# Mutation by mutation: an antibody Fv against a YCII-related protein

The target was a YCII-related domain-containing protein from the Bacteroidota/Chlorobiota group.

Target sequence: MKKYVLVLLKTGSVTNLGKTATDSLFAGHMTNINRLAENGKLVVAGPFFKNDKYRGIFILNATTIEEGKQLVETDPAIKANLLEAEMLLWYGSAALSETLEIHKRIEKKSH

Starting Fv, numbered sequentially along each chain: VH: QVQLVQSGAEVKKPGSSVKVSCKASGYTFSNSVIEWVRQAPGQGLEWMGLIIPMFDITRYNQRFKGRVTITADESTSTAYMELSSLRSEDTAVYYCARHPISDLGVLKLWGQGTLVTVSS VL: DIVMTQTPLSLSVTPGQPASISCRSSQSLLDDNGKNRLHWYLQKPGQSPQLLIYEASNRASGVPDRFSGSGSGTDFTLKISRVEAEDVGVYYCMQDVGEPPTFGQGTKLEIK

Structure prediction before any mutation:
């Protein structure tokens, strides 16, 4: 068993931006997700199906809430309050942290 | 005291470039969306683009076909708009305007405007 | 681009009389959050634009209550219940539901 930080992404309080600014900030959110995954810091990400309040989860390869906050600090959608991040310490399989390497192997082989 | 102060009027020849500055005071510059709007003499308002300095995010009106470059310097709380390959129809007053990222997202604060005249 | 059409293009009003300006958009200005992204600006002679009304009907801070906005979707109205001399200038509607944001052509208000 290993510690992870589970991030529950919720609809944020900011609902009054124009489309250009909103779309730009969500594009930055997707870039941040991809960067964290490439650096081995994001091991699971998934959106919720059709939910107005809860938008998705991350599982971060981090052991403290403070470390988890630092990892999402540069996420434009979270920083602008388009999304709100709630963080929980979570115990899971140590094998879960190997998910990115397994994904890379499967992707190469099937390609 | 909260305001946006722009650089002074300029006279330019066709084919050259102009760079207009917009300095913010009394704000945390990093919490800003800075947008640029122009107004040709006797005409209406035309949106040019925006920058979100905290994330180095830029967007441009495609009508300008890559002639516009918007940048920011957080250390001096200054945004810049550069328009290249100037034509006579680029003669206009150029405004910067601002709203915060995490508050009312409508342009409330405007600079005083910068007249750019393009003539041969 | 979303086309914003204002009528009339010019108004001449006796002080104390009402004024009404229409703005029509080529497509709906309703965003995914249920807000009409239509804003009204006044540009007084020699000045930068100033925000009057945001999201169709909300007065900006410091704007007198004689200004009101209404409408939804594609058809919007700015009303001034009693025109005063300080209201002289050009009024613009603006949308930011689409990219690029666009402005109406403006309505010039003058005092008789």
């Amino acid at each position: 068993m290993k510690k992870y930080v589970l991030v529950l992404l919720k609809t944020g309080s900011v609902t009054n931006l124009g489309k250009t600014a909103t779309d730009s900030l969500f594009a930055g959110h997707m870039t941040n997700i991809n960067r964290l995954a490439e650096n081995g810091k994001l091991v699971v990400a998934g959106p919720f199906f059709k939910n107005d309040k809860y938008r998705g989860i991350f599982i971060l390869n981090a052991t403290t809430i403070e470390e988890g906050k630092q990892l999402v600090e540069t996420d434009p959608a979270i920083k602008a309050n388009l999304l709100e991040a709630e963080m929980l310490l979570w115990y899971g399989s140590a094998a879960l942290s190997e998910t990115l390497e397994i994904h890379k192997r499967i992707e190469k082989k099937s390609h | 005291q909260v305001q946006l102060v722009q650089s002074g009027a300029e006279v330019k020849k066709p084919g050259s470039s102009v760079k207009v500055s917009c300095k913010a005071s009394g704000y945390t510059f990093s919490n800003s969306v800075i947008e640029w709007v122009r107004q040709a003499p006797g005409q209406g308002l035309e949106w040019m683009g925006l920058i979100i300095p905290m994330f180095d995010i830029t967007r441009y009106n495609q009508r300008f076909k890559g002639r516009v470059t918007i940048t920011a310097d957080e250390s001096t709380s200054t945004a810049y708009m550069e328009l290249s390959s100037l034509r006579s129809e680029d003669t206009a007053v150029y405004y910067c305007a601002r709203h915060p990222i995490s508050d009312l997202g409508v342009l409330k604060l405007w600079g005083q405007g910068t007249l750019v005249t393009v003539s041969s | 681009d979303i086309v914003m059409t204002q009528t009339p293009l010019s108004l001449s009003v006796t002080p104390g009389q009402p004024a009404s300006i229409s703005c029509r958009s080529s497509q709906s200005l309703l965003d995914d959050n249920g807000k009409n992204r239509l804003h009204w600006y006044l540009q007084k002679p020699g000045q930068s634009p100033q925000l009057l009304i945001y999201e169709a009907s909300n007065r900006a801070s410091g704007v007198p209550d004689r200004f009101s906005g209404s409408g939804s979707g594609t058809d919007f109205t700015l009303k001034i219940s009693r025109v005063e001399a300080e209201d002289v200038g050009v009024y613009y509607c603006m949308q930011d539901v689409g990219e690029p944001p666009t402005f109406g052509q403006g309505t010039k208000l003058e005092i008789k």

All structures and effects on binding described here were computed, not measured.

## Step 1: heavy I52->Y/heavy P100->A/light G98->A

Heavy I52 in CDR-H2 rested against target L25, heavy P100 in CDR-H3 grazed target L17, and light G98 in CDR-L3 skimmed target K19 and T20. Together, the mutations were predicted to impair binding. No reliable pose emerged, and the loss could not be assigned to any one of them.

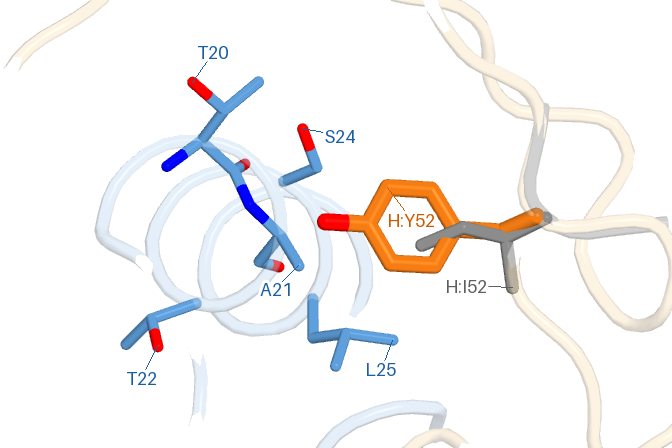
Heavy I52->Y overlaid on the earlier pose near target A21 and L25, with the old side chain gray, the new one orange and target residues blue. Here and below, any dashes link polar atoms that lie close in one sampled model; the text counts only contacts that most of the models share.

## Step 2: heavy L104->P

Heavy L104 in CDR-H3 made only glancing contact with target N16. Proline was expected to reduce affinity. The complex could not be modelled with confidence, but proline restricts the backbone and removes an amide hydrogen, so it may have distorted the loop.

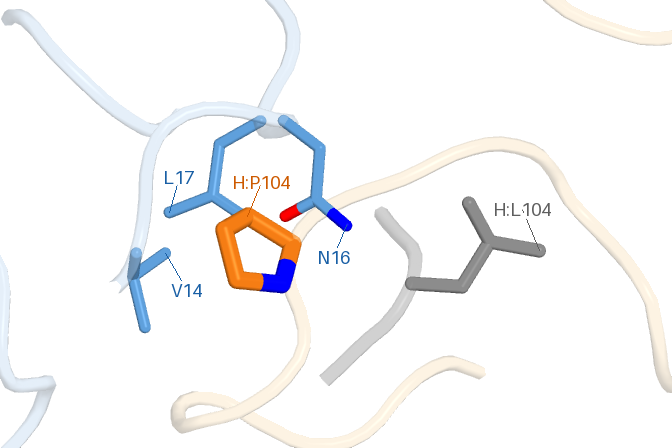
Heavy L104->P overlaid on the earlier pose near target V14, N16 and L17.

## Step 3: heavy S102->Y

Heavy S102, also in CDR-H3, just reached target V14. Tyrosine was predicted to be severely damaging. Its contacts remained uncertain, though an aromatic ring may have needed more room than this site offered.

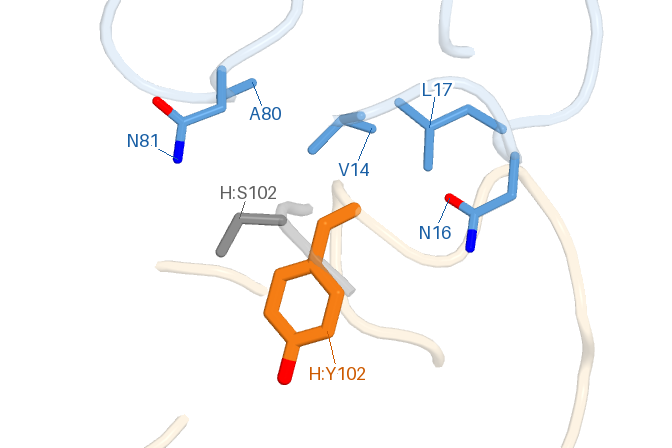
Heavy S102->Y overlaid on the earlier pose near target V14, N16 and A80.

## Step 4: heavy G105->I

In CDR-H3, heavy G105 formed a backbone-to-backbone hydrogen bond with target N16. Isoleucine was expected to reduce affinity sharply, and it gave no dependable pose. Glycine can adopt conformations that a beta-branched residue resists, and the close backbone approach probably relied on that freedom or on its small size.

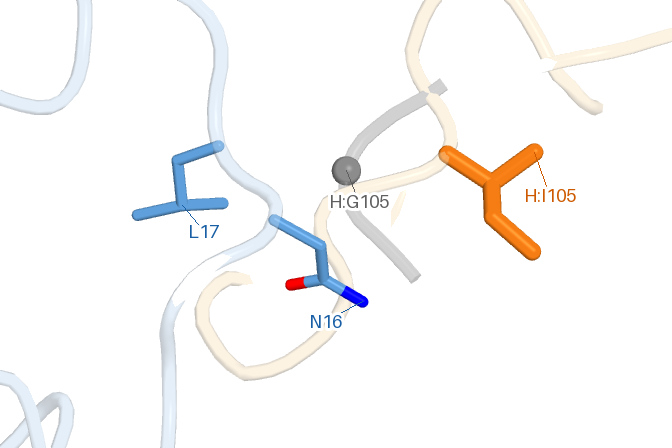
Heavy G105->I overlaid on the earlier pose beside target N16 and L17.

## Step 5: light D96->E

Light D96 in CDR-L3 lay against target G18 and shared a main-chain hydrogen bond with target K19. The mutation was predicted to impair binding greatly, leaving the binding geometry unresolved. Glutamate keeps the charge and adds one methylene, which suggested that side-chain length mattered here.

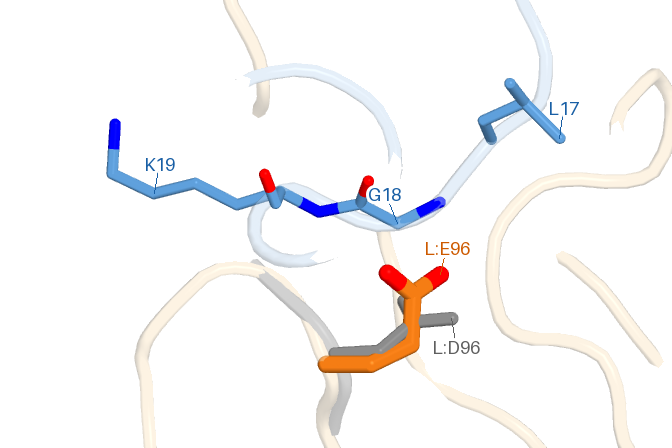
Light D96->E overlaid on the earlier pose near target L17, G18 and K19.

## Step 6: heavy L50->R

Heavy L50 in CDR-H2 was one of several side chains surrounding target T20. Arginine was predicted to be highly damaging. No convincing complex was obtained, plausibly because a long, charged side chain could not fit where leucine had supplied compact, nonpolar packing.

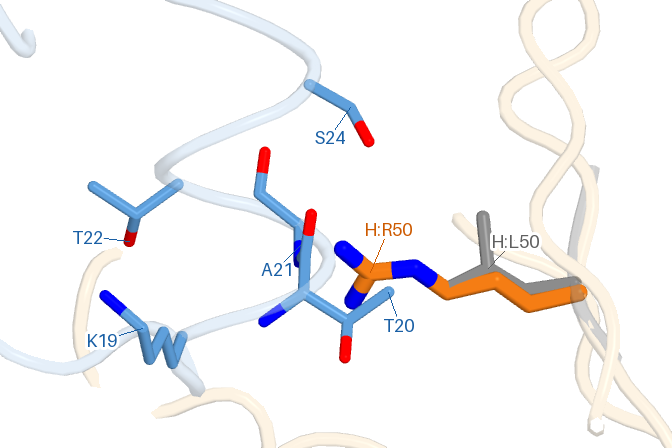
Heavy L50->R overlaid on the earlier pose near target T20, A21 and S24.

## Step 7: light D96->P

This mutation again replaced the aspartate that touched target G18 and bonded to the backbone of target K19. Proline was expected to reduce affinity drastically, so the starting design remained the current lead. There was no trustworthy pose, but the ring may have bent CDR-L3 out of its hydrogen-bonding geometry.

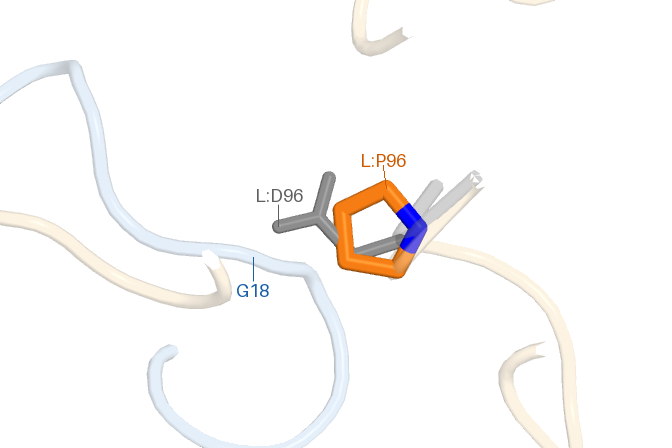
Light D96->P overlaid on the earlier pose beside target G18.

## Step 8: light R37->E

Light R37 in CDR-L1 hydrogen-bonded to the backbone of target N16 and leaned on target L17. Reversing its charge was predicted to improve binding, and the variant became the current lead.

Light E37 sat against target G18. Heavy V33 now reached target A21, and heavy H99 and I101 met target L17, while light N33 lost its bond to the backbone of target T15. The benefit may have come from this added heavy-chain packing, or from placing a negative charge near target K19.

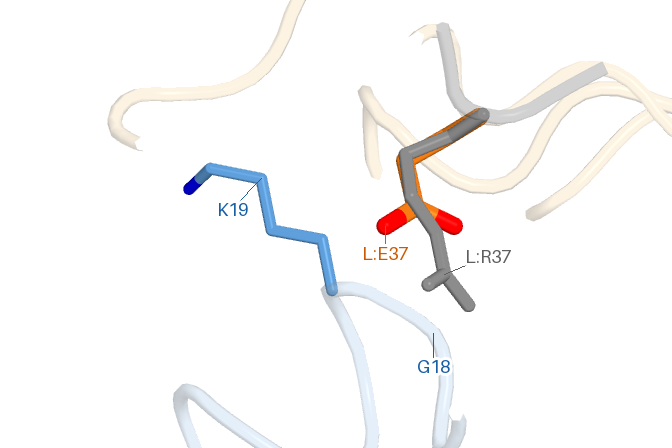
Light R37->E near target G18 and K19, with the old binder overlaid on the new pose.

## Step 9: heavy R59->Q/H99->Y/S102->L

Heavy R59 in CDR-H2 contacted target T20. In CDR-H3, heavy H99 lay on target L17 and heavy S102 brushed target V14 and N16. The combination was predicted to impair binding severely and could not be placed reliably. Crowding at heavy position 102 would agree with step 3, although either other mutation could have been responsible.

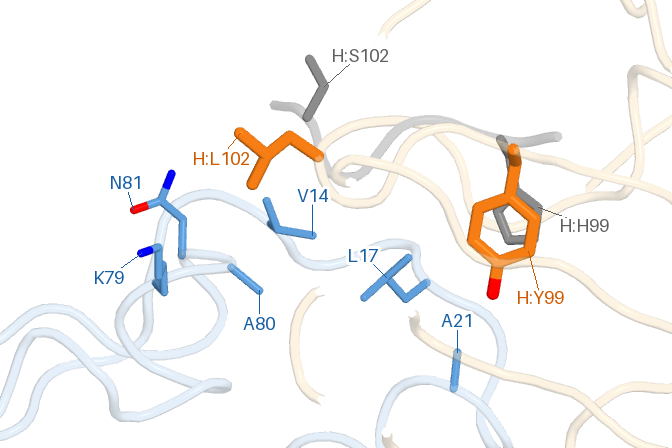
Heavy H99->Y/S102->L with target V14, L17, A21 and A80.

## Step 10: heavy V106->N

Heavy V106 in CDR-H3 was packed against target N16. Asparagine was expected to reduce affinity. The new side chain kept only a marginal contact there, suggesting that valine's nonpolar shape suited this spot better than an extra amide did.

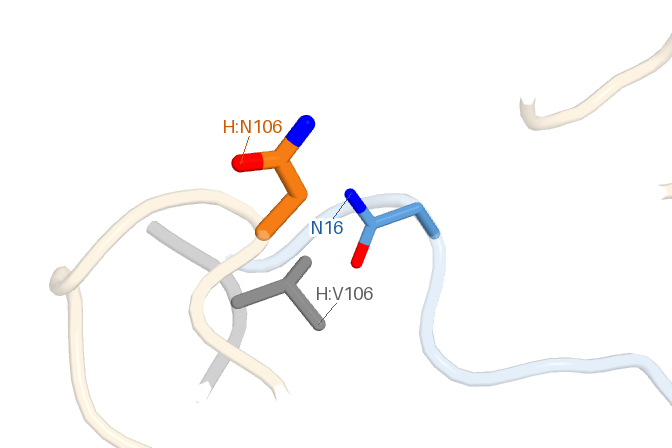
Heavy V106->N beside target N16.

## Step 11: heavy I52->R/heavy I101->V/light E99->I

Heavy I52 touched target A21 and L25, heavy I101 in CDR-H3 touched target V14, L17 and A80, and light E99 in CDR-L3 touched target T20. This set was predicted to be damaging.

The Fv adopted a different pose. Heavy R52 formed a salt bridge with target D23 and met T22 and F26, heavy V101 contacted target F26 and M30, and light I99 lay on target G18 and K19. The salt bridge apparently did not make up for abandoning the earlier packing.

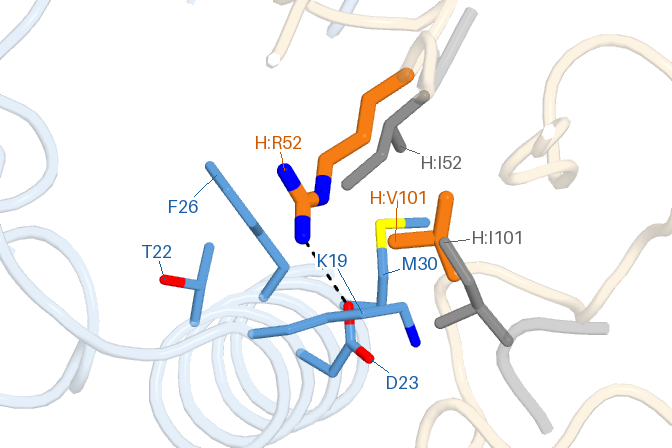
Heavy I52->R/I101->V near target T22, D23, F26 and M30, with the old binder overlaid on the new pose.

## Step 12: light V97->G

Light V97 in CDR-L3 had only a faint contact with target K19. Removing its side chain was predicted to be advantageous, and light G97 joined light E37 in the current lead. The contact stayed just as faint, so it did not explain the gain. Glycine may have let the loop settle more comfortably around neighbouring light D96.

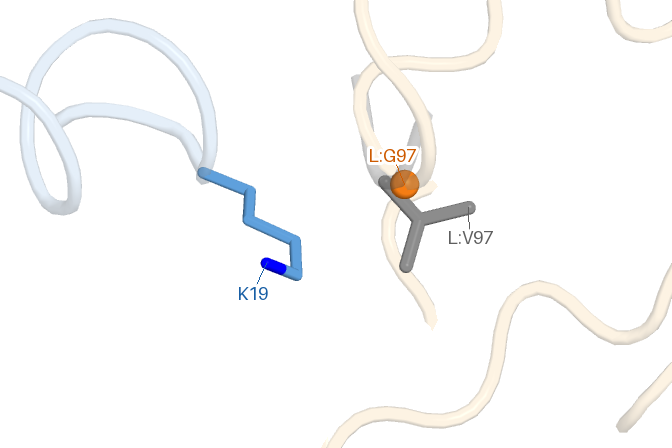
Light V97->G beside target K19.

## Step 13: light D96->P

In the current lead, light D96 contacted target G18, K19 and T20, hydrogen-bonding to the backbone of the latter two and to the T20 side chain. As in step 7, proline was predicted to impair binding greatly, with no credible pose. An adjacent glycine evidently could not compensate for the added rigidity or the missing carboxylate.

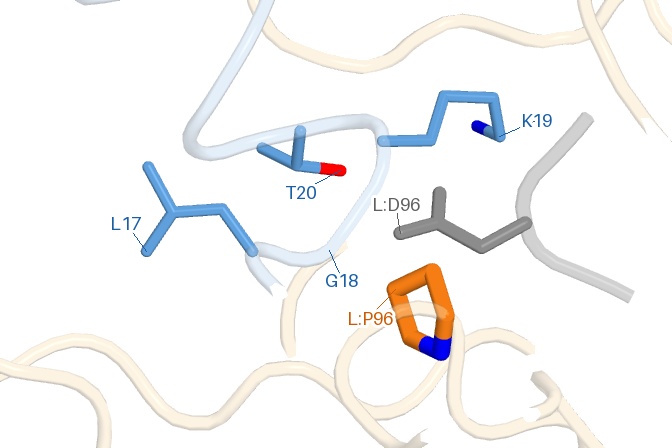
Light D96->P with target G18, K19 and T20.

## Step 14: heavy I101->Y/heavy V106->L/light E55->T

Heavy I101 rested on target L17 and A80, heavy V106 grazed target N16, and light E55 in CDR-L2 skimmed target T15 and N16. Changing all three was expected to reduce affinity.

Heavy Y101 kept both partners and added target V14, but heavy L106 and light T55 made no consistent contact. Heavy V33 picked up target L17 and light Y54 picked up target N16, whereas heavy I57 left target L25 and heavy D103 left target S13. The losses perhaps outweighed the gains, though no single mutation could be blamed.

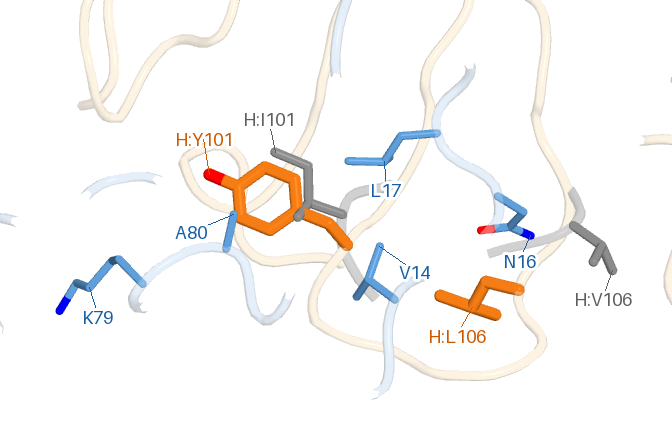
Heavy I101->Y/V106->L with target V14, N16, L17 and A80.

## Step 15: heavy M54->S

Heavy M54 in CDR-H2 lay against target K79. Serine was predicted to be tolerated, with binding essentially unchanged, and the current lead kept methionine. Heavy S54 had no persistent partner, while heavy V33 gained contact with target L17. The methionine contact therefore seemed dispensable.

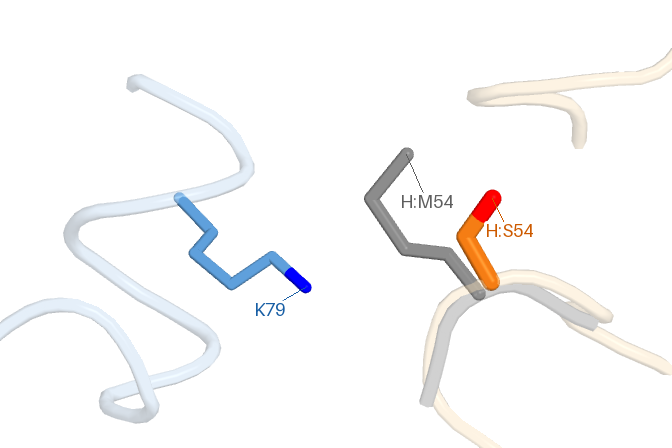
Heavy M54->S beside target K79.

## Step 16: heavy M54->S/heavy F55->Y/light E37->R

Heavy M54 touched target K79, its CDR-H2 neighbour F55 nestled among target L25, P76, K79 and A80, and light E37 contacted target G18 and K19. The combination was expected to enhance affinity, and all three mutations entered the current lead.

Heavy Y55 retained the ring's packing and added a hydrogen bond to the backbone of target A80, while heavy S54 only brushed target K79. Restored light R37 bonded to the backbone of target N16 and L17. Light N33 and K35 engaged target T15, and the heavy S102 backbone bonded to target N16. In exchange, heavy V33 left target A21, heavy R59 left target S24, and heavy H99 lost its bond to the target N16 backbone.

Serine alone had been neutral, and glutamate had outperformed arginine in step 8. Tyrosine was thus a plausible contributor, but it was never tested alone, and arginine may have behaved differently in this background.

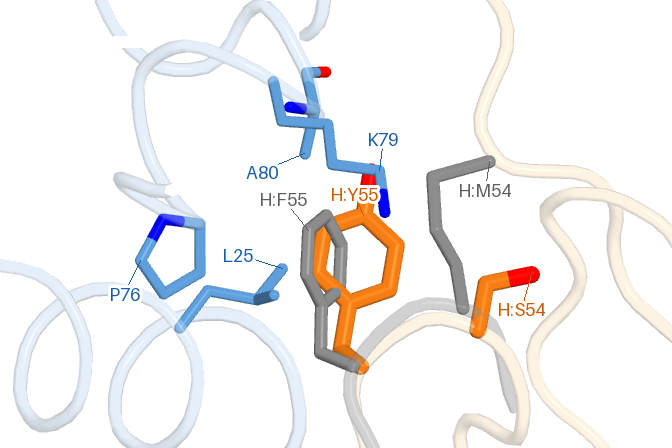
Heavy M54->S/F55->Y with target L25, P76, K79 and A80.

## Step 17: light R37->F

Light R37 donated hydrogen bonds to the backbone of target N16 and L17. Phenylalanine was predicted to be very damaging.

The ring lay on target K19 instead. Light N33 and K35 let go of target T15, and heavy S102 lost its bond to target N16. Heavy V33 regained target A21, and heavy H99 engaged target N16 and L17. Similar heavy-chain contacts had accompanied glutamate, so they seemed insufficient by themselves, and this position probably needed a polar or charged side chain.

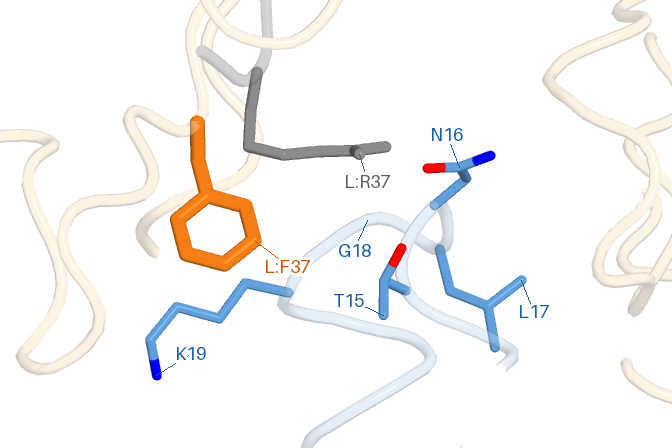
Light R37->F with target T15, N16, L17 and K19.

## The best design and what the target wants

The best design came from step 16 and was predicted to bind far better than the start. It carried heavy M54->S/heavy F55->Y/light V97->G, with light position 37 back at arginine. Its interface was modelled with moderate confidence.

Final sequence: VH: QVQLVQSGAEVKKPGSSVKVSCKASGYTFSNSVIEWVRQAPGQGLEWMGLIIPSYDITRYNQRFKGRVTITADESTSTAYMELSSLRSEDTAVYYCARHPISDLGVLKLWGQGTLVTVSS VL: DIVMTQTPLSLSVTPGQPASISCRSSQSLLDDNGKNRLHWYLQKPGQSPQLLIYEASNRASGVPDRFSGSGSGTDFTLKISRVEAEDVGVYYCMQDGGEPPTFGQGTKLEIK

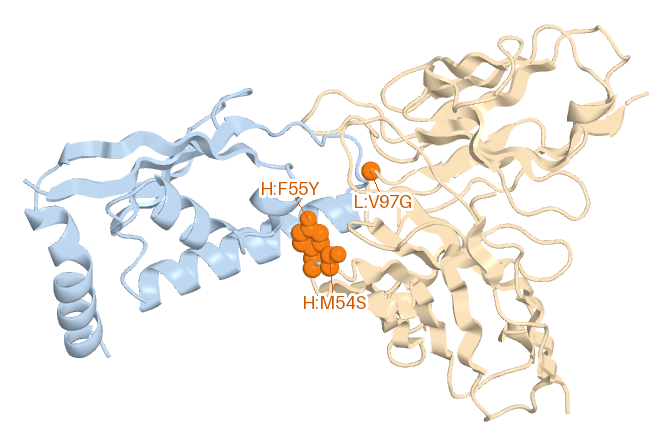
The final complex, with the target pale blue, the binder pale orange and side chains that differ from the start as orange spheres.

Along the target's S13 to G18 loop and adjoining K19, the predictions favored hydrogen bonds, many involving backbone. That meant aspartate at light 96 with glycine at light 97, a charged residue at light 37 (arginine or glutamate, depending on background), and small residues at heavy 102 and 105, supported by valine at heavy 106.

Against the target's helices, they favored aliphatic packing: heavy L50 on T20, heavy I52 and I57 around L25, and heavy I101 between A80 and loop residue L17. An aromatic ring at heavy 55 covered target L25, P76, K79 and A80, with tyrosine adding a hydrogen bond, while heavy 54 accepted methionine or serine.

The predictions argued against proline at light 96 or heavy 104, a longer acid at light 96, bulk at heavy 102 or 105, arginine at heavy 50, asparagine at heavy 106 and phenylalanine at light 37.